Fitting a nanobody to the protein component of bacterial ribonuclease P

This site on the bacterial ribonuclease P protein component poses a mixed chemical problem. Leucines and aromatic rings offer a greasy surface to cover, but beside them the chain ends in an aspartate and an arginine, opposite charges that are costly to take out of water unless they find polar partners. All structures and binding effects described here are predicted by computation, not measured.

Target sequence: MVISSTTGFTLKENIKLKDKKRINYIFNNGSKKIQKVSIVFYVSSQRFRFLISFKRKLFNAVKRNSLKRRIKEFIRLNQYCLKKIDCSILIIRSPSSNGQLLKELGFLLDR

Starting nanobody: EVQLVESGGGVVQPGGSLRLSCVASRITVSSHVMAWYRQTPGNQRDWLATINSRGNTYYADSVKGRFTVSRDNAKNTVYLQMNSLRPEDTALYYCRDAYYLYWGQGTLVTVSS

Computed backbone of the complex, before any changes:
């Protein structure tokens, strides 16, 4: 609702998943999509919400920020056609290319 | 490599209509999520419309009721039908596959009296 009337280039506060109880619920009761460089933990919801996390000790701050930026850009550009899920996007390996990362993020699309 | 070629832009008077085309290669538009954007000088690109692989369509409030996204699977082409054009619709128009981060040249639409 709030997302549909604005330009597609700002991520709204209500699109980010911040509630610790909801995050725990996703990990305990949710589904997993296991891919080469990412795992998406998710549950059905009335809209799309997300958080991004990284496997500890694998990424320095520069790399984490770069990957966050790319993932957020994908979400921002596609936010009007994403699955209705609450999800945690865990990066578990460095992508070999931007194409590899984007292919995996395609799981988030409402196809 | 994916190629998307936008065309159909031009100069039109306010209240006029144009149909933009986006011909794709190396992807099948009917199995992808395809979208239209536009950009005015000095501004970020604005999302306009999306068509997903099931054929569901989504529109920005600013164009809802005036613009229609569609596709022709035989021609591997996505269209944007633009009606009731206004001077503020003047922009460079782009199509995108959801997976492809690169922007093409776009097609220019100028709405002026």
């Amino acid at each position: 609702m709030v997302i549909s009337s604005t330009t597609g280039f700002t991520l709204k506060e209500n699109i980010k998943l911040k509630d610790k109880k909801r995050i725990n619920y996703i990990f305990n009761n949710g589904s997993k999509k296991i891919q080469k460089v990412s795992i998406v933990f998710y549950v059905s919801s009335q809209r799309f919400r997300f958080l991004i996390s990284f496997k500890r000790k694998l990424f320095n701050a520069v790399k984490r920020n770069s990957l966050k930026r790319r993932i957020k850009e994908f979400i921002r550009l596609n936010q009007y056609c994403l699955k209705k899920i609450d999800c945690s996007i865990l990066i578990i390996r460095s992508p070999s290319s931007n194409g590899q990362l984007l292919k995996e993020l395609g799981f988030l699309l409402d196809r | 490599e994916v190629q998307l070629v936008e065309s159909g832009g031009g100069v039109v008077q306010p209240g006029g209509s144009l149909r933009l085309s986006c011909v794709a290669s190396r992807i099948t538009v009917s199995s992808h999520v395809m979208a239209w954007y536009r950009q005015t000088p000095g501004n970020q690109r604005d999302w306009l419309a999306t068509i997903n692989s099931r054929g569901n369509t989504y529109y920005a409030d600013s164009v809802k009721g005036r613009f229609t996204v569609s596709r022709d699977n035989a021609k591997n082409t996505v269209y944007l039908q633009m009606n009731s054009l206004r001077p503020e619709d003047t922009a460079l128009y782009y199509c995108r596959d959801a997976y492809y981060l690169y922007w093409g040249q776009g097609t220019l639409v100028t709405v002026s009296s």

Numbering runs sequentially along each chain, without an antibody scheme. At the start, the binder's CDR2 meets target C81, D110 and R111, its CDR3 lies against target L77, L102 and L109, and its framework covers target F9 and Y80. Each design is built from the best one so far, called the reference, and compared with it.

In terms of predicted binding, S53N/R96P/Y99W is a large step backward from the reference. Originally, S53 in CDR2 hydrogen-bonds to the backbone of target R111, while in CDR3 R96 rests against target L77 and Y99 spans target L102, K103, G106 and L109. The mutant cannot be placed reliably, so its contacts offer no explanation.

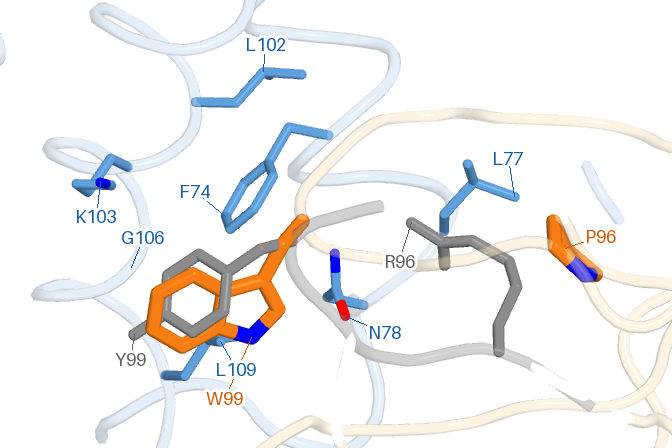
Y99W and R96P near target L77, L102 and L109, with old side chains gray, new ones orange and target residues blue. Only one of the repeated predictions is pictured each time, with dashes for its possible hydrogen bonds; the description keeps to bonds found in a majority of the models.

With Y58N/R96Y/A98V, the binder is expected to hold the target far less avidly. The mutations replace binder Y58, which hydrogen-bonds to target D110 from CDR2, along with R96 and the small A98, which touches target L109 and bonds through its backbone to target N78. No dependable arrangement emerges, and the blame cannot be divided.

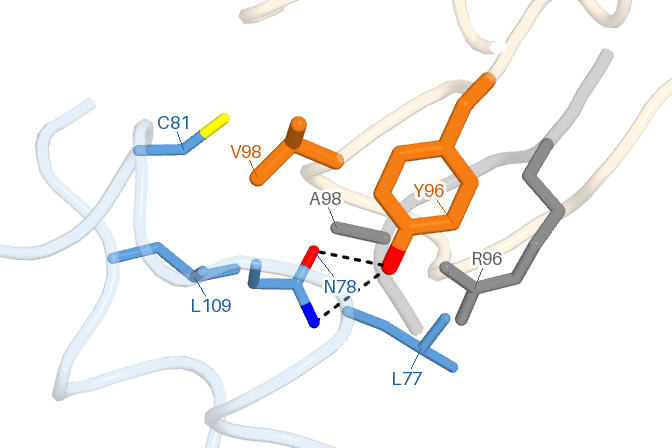
A98V and R96Y beside target L77, N78, C81 and L109.

A quick look at S53E/A98P/Y100L: it is predicted to help binding. Binder E53 trades serine's hydrogen bond for a salt bridge with target R111. P98 keeps the backbone bond to target N78 and the contact with L109, and its nonpolar ring also reaches target F74. Binder Y99 shifts from target L109 to F74, while position 100 makes no lasting contact before or after. Charge pairing and a stiffer CDR3 are both plausible contributors, and all three mutations enter the reference.

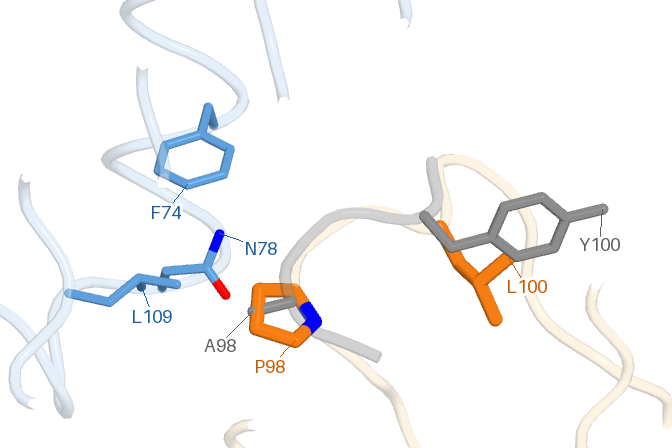
A98P and Y100L with target F74, N78 and L109.

Following T50I/Y58H/P98N, the modelled binder binds much more weakly. In CDR2, I50 only grazes target L77 and C81, and H58 turns to target Y80, leaving the bond to D110 unmade. Binder N98 gains a hydrogen bond to the backbone of target L77 but gives up proline's contacts with target F74 and L109. The whole binder shifts, and the new polar contacts apparently do not repay the losses.

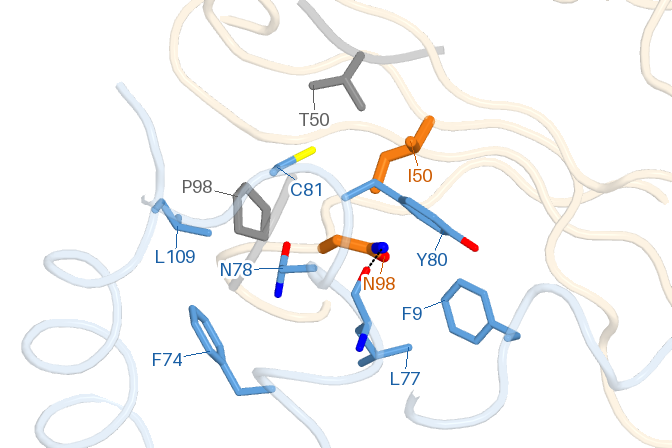
P98N and T50I among target F74, L77, N78, C81 and L109.

Y99T seems to enhance computed affinity. The tyrosine lies against target F74, L102 and G106 and hydrogen-bonds to R111, whereas threonine just brushes that area. Meanwhile, framework Y37 gains contact with target L77 and a hydrogen bond to N78, and binder Q44 meets target R76, although some contacts with target F9 and C81 disappear. Removing the ring may let the framework settle more favorably. T99 is carried forward.

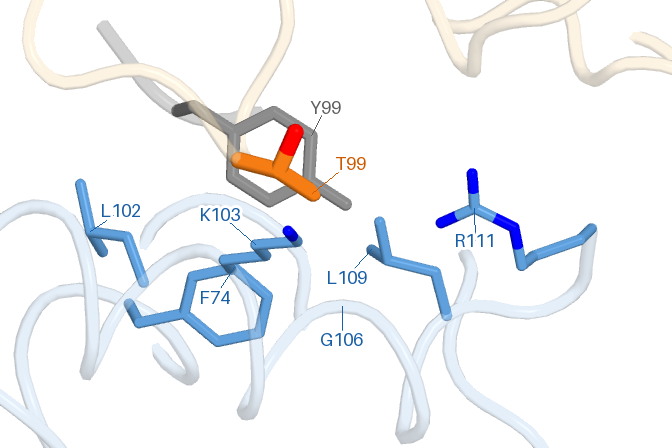
Y99T facing target F74, L102, G106 and R111.

For predicted binding, P98Y/T99E/L101N is a major setback relative to the reference. Binder Y98 reaches target F74, G106, L109 and R111, and E99 touches target K103 without forming a salt bridge. N101 keeps contact with target N98 but loses leucine's hold on G99 and L102. Binder Y37 also loses its bond to target N78, so the big ring's extra contacts may come at a cost elsewhere.

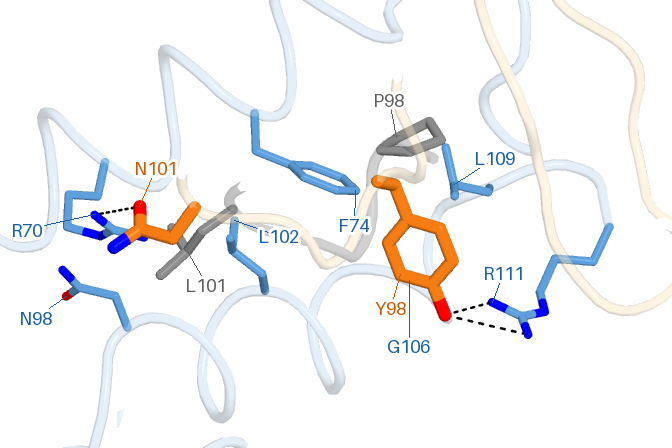
P98Y and L101N with target F74, N98, L102, L109 and R111.

With N52E/R54H/P98I, the binder may well bind far less avidly, according to the prediction. In the reference, binder N52 hydrogen-bonds to the backbone of target D110, and R54 pairs with that aspartate's charge. Adding an acid while removing the arginine could make CDR2 repel it, but there is no trustworthy structure in which to check this or the fit of I98.

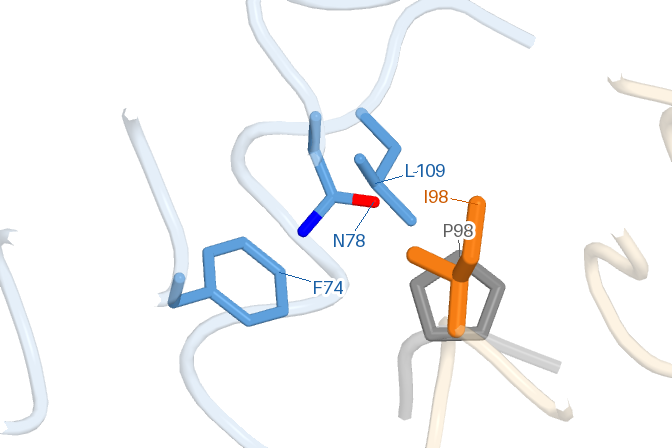
P98I beside target F74, N78 and L109.

The short verdict on N52H/R54D/Y58A: it is predicted to hurt binding badly. All three original CDR2 residues bond to target D110, and R54D puts a like charge where a complementary one stood. Losing that network is a reasonable explanation, though the mutant's position on the target is too uncertain to confirm it.

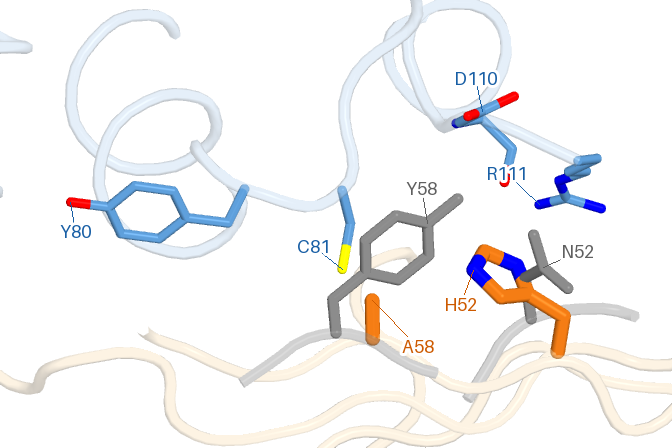
N52H and Y58A near target Y80, C81, D110 and R111.

Following E53D/P98F/T99L, binding is computed to be much weaker. Binder D53 retains the salt bridge to target R111, F98 spreads over target F74, G106, L109 and R111, and L99 meets target L102 and K103. However, the framework loses the hydrogen bonds from Y37 to target N78 and from the R45 backbone to target R76. A bulkier CDR3 may be disturbing how the framework sits.

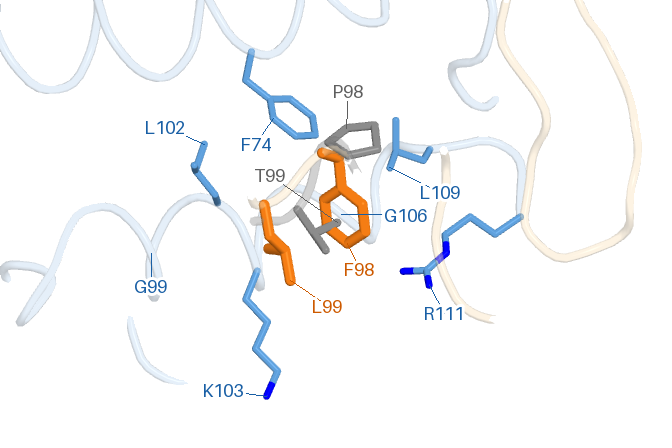
P98F and T99L against target F74, L102, K103 and L109.

H32S/E53D/L101V appears to raise predicted affinity. In CDR1, S32 lightly touches target R111, where histidine had no stable contact. The shorter D53 keeps its salt bridge, and V101 stays against target N98 and L102 while letting go of G99. Binder S31 and R54 gain hydrogen bonds to target R111, though binder N52 stops touching it. A better fit around that arginine may be responsible, but no mutation is isolated. This becomes the reference.

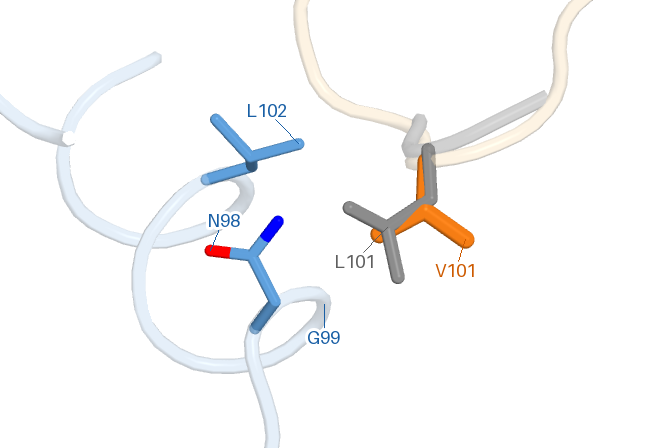
L101V next to target N98, G99 and L102.

In terms of modelled binding, S31A/R54M/T99S is a step down from the reference. Binder A31 preserves the backbone bond to target R111, and S99 makes a backbone bond with target K103. M54 still leans on target R111 but cannot supply arginine's hydrogen bond or its salt bridge to target D110, a likely cost. Binder Y37 also loses its bond to target L77.

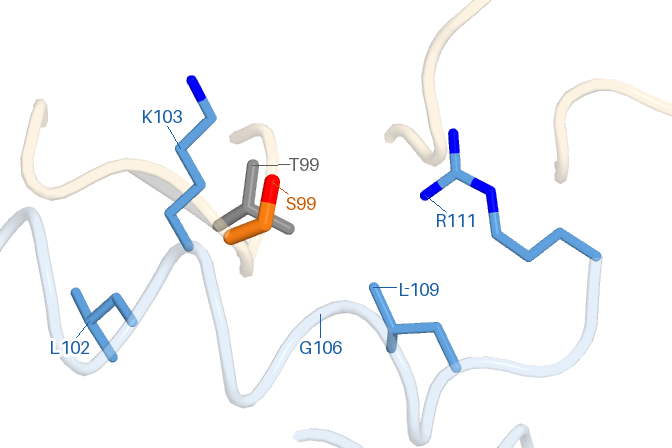
T99S alongside target L102, K103 and G106.

With S32A/R54Y/V101T, the binder is expected to bind less avidly. A32 skims target R111 much as serine does, but Y54 makes no persistent contact, abandoning target D110 and R111. T101, similar to valine in shape but more polar, keeps target N98 and loses L102. Either the missing charge or the reduced hydrophobic contact could account for the decline.

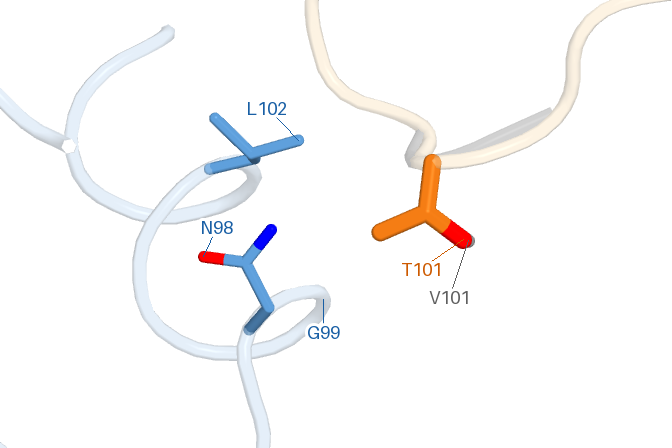
V101T next to target N98, G99 and L102.

A quick look at Y58L: it sharply reduces predicted binding. Leucine still touches target C81, and binder W47 gains contact there too, but the hydrogen bond to target D110 is gone. Since this mutation stands alone, it suggests that hydrophobic contact is not enough at this position, and that the tyrosine's reach and hydroxyl matter.

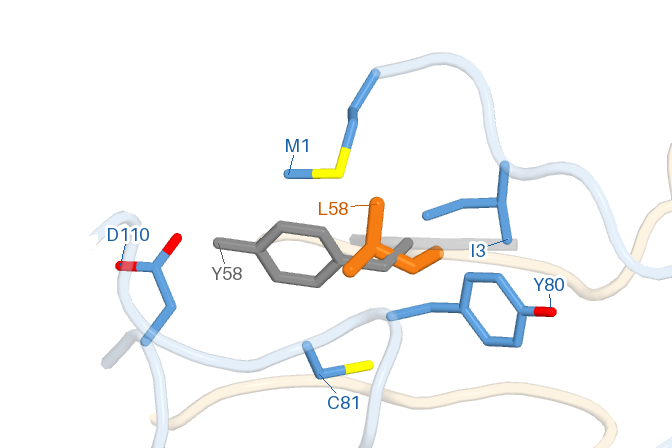
Y58L near target Y80, C81 and D110.

Following V33L, the binder is predicted to bind more weakly. This CDR1 position contacts target L109 and R111 with either side chain, and binder N52 even regains contact with R111. The contacts do not explain the loss; perhaps the compact valine simply fits with less strain.

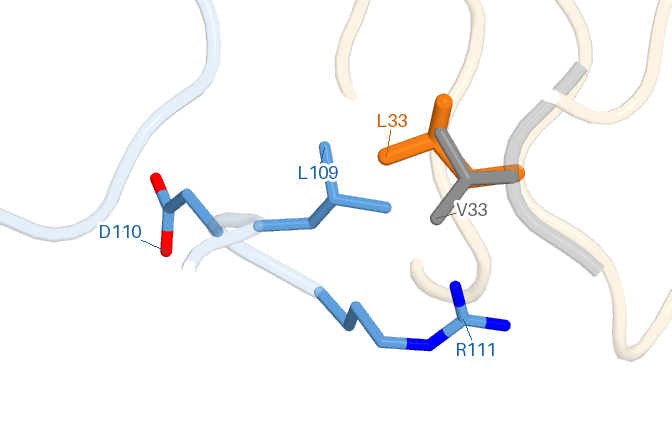
V33L beside target L109, D110 and R111.

R54D/Y58F/T99V seems to diminish computed affinity greatly. Binder D54 loses the salt bridge to target D110 and scarcely reaches R111. F58 keeps a ring against target C81 but lacks the hydroxyl that bonds to D110. V99 picks up contact with target L102, which apparently cannot offset stripping the aspartate of these partners.

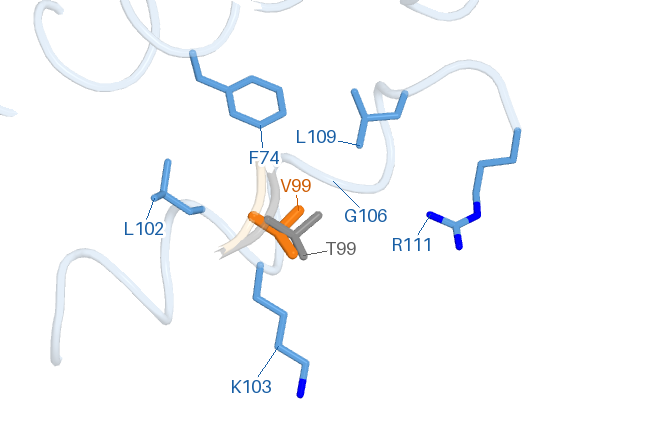
T99V facing target F74, L102, K103 and G106.

As far as predicted binding goes, N52D/D53Q/Y58I falls far behind the reference. Binder D52 loses the hydrogen bond to the backbone of target D110, and neutral Q53 touches target R111 without a salt bridge. I58 moves to target Y80, leaving C81 and D110, and binder S31 loses its bond to target R111. Much of the polar grip on the target's tail is removed at once.

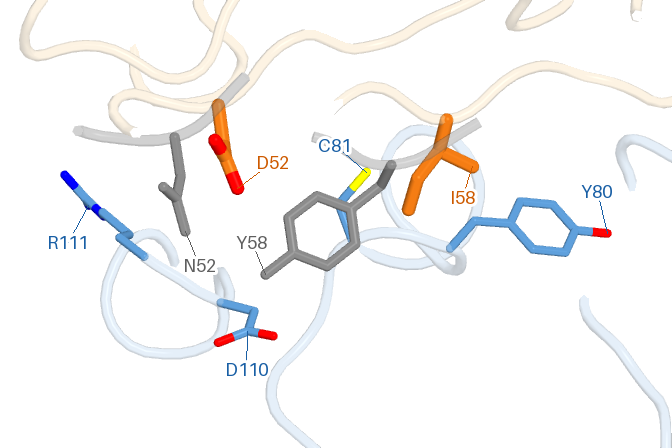
Y58I and N52D with target Y80, C81, D110 and R111.

With T50I alone, the modelled binder holds the target far less avidly. Both threonine and isoleucine sit against target C81, so the contacts do not reveal why. Isoleucine replaces a hydroxyl with a larger nonpolar group, and this spot at the base of CDR2 may lack the room or prefer some polarity.

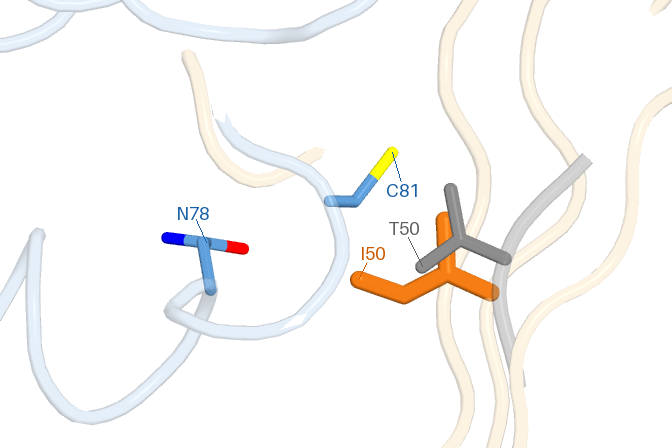
T50I beside target N78 and C81.

The short verdict on Y58I/P98L/V101Q: it is predicted to hurt binding severely. It removes the tyrosine that bonds to target D110, the proline against target N78 and L109, and the valine against target N98 and L102. No reliable placement is found, so the individual effects remain unknown.

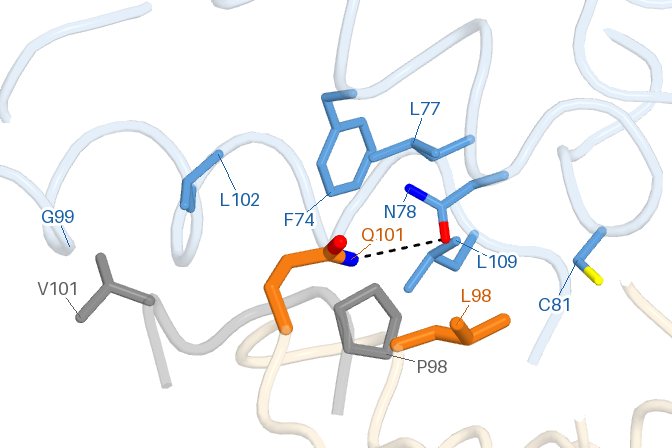
P98L and V101Q among target F74, N78, L102 and L109.

The best design overall is H32S/S53D/A98P/Y99T/Y100L/L101V relative to the start. It is predicted to bind far better than the starting nanobody, and its interface is modelled with confidence.

Final sequence: EVQLVESGGGVVQPGGSLRLSCVASRITVSSSVMAWYRQTPGNQRDWLATINDRGNTYYADSVKGRFTVSRDNAKNTVYLQMNSLRPEDTALYYCRDPTLVYWGQGTLVTVSS

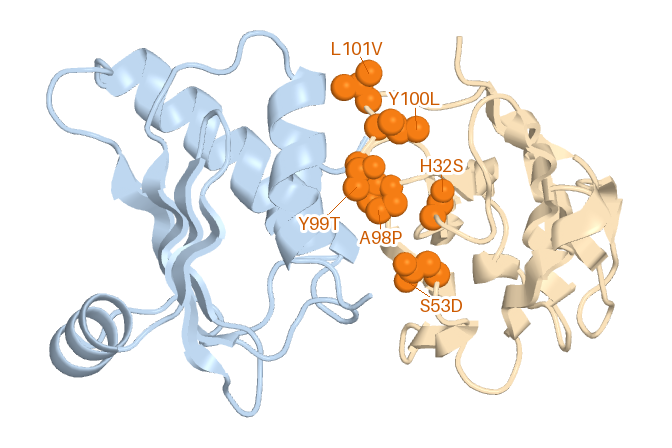
The whole final complex, with the target pale blue, the binder pale orange and side chains that differ from the start as orange spheres.

The predictions favor a binder that surrounds the target's charged tail with matched polar groups. Target D110 takes a salt bridge from binder R54 and hydrogen bonds from binder Y58 and N52. Target R111 takes an acid at binder position 53 and a backbone bond from position 31. Nearby, single mutations support tyrosine over leucine at 58, threonine over isoleucine at 50 and valine over leucine at 33.

Against the helices, they favor a compact CDR3: proline at 98 by target N78 and L109, threonine rather than tyrosine at 99, and a nonpolar residue such as valine at 101 by target L102. Of those three, only the threonine is tested alone. The framework carries the rest, with binder Y37 on target L77 and N78, Q44 and R45 on target R76, D46 on target F9, and W47 on target F9 and Y80.

The predictions argue against removing the partners of target D110, placing acids at binder 52 or 54, and enlarging the side chains at 33, 50 or 98. Extra contact from a bulky CDR3 residue looks like a poor trade when framework hydrogen bonds are lost along with it.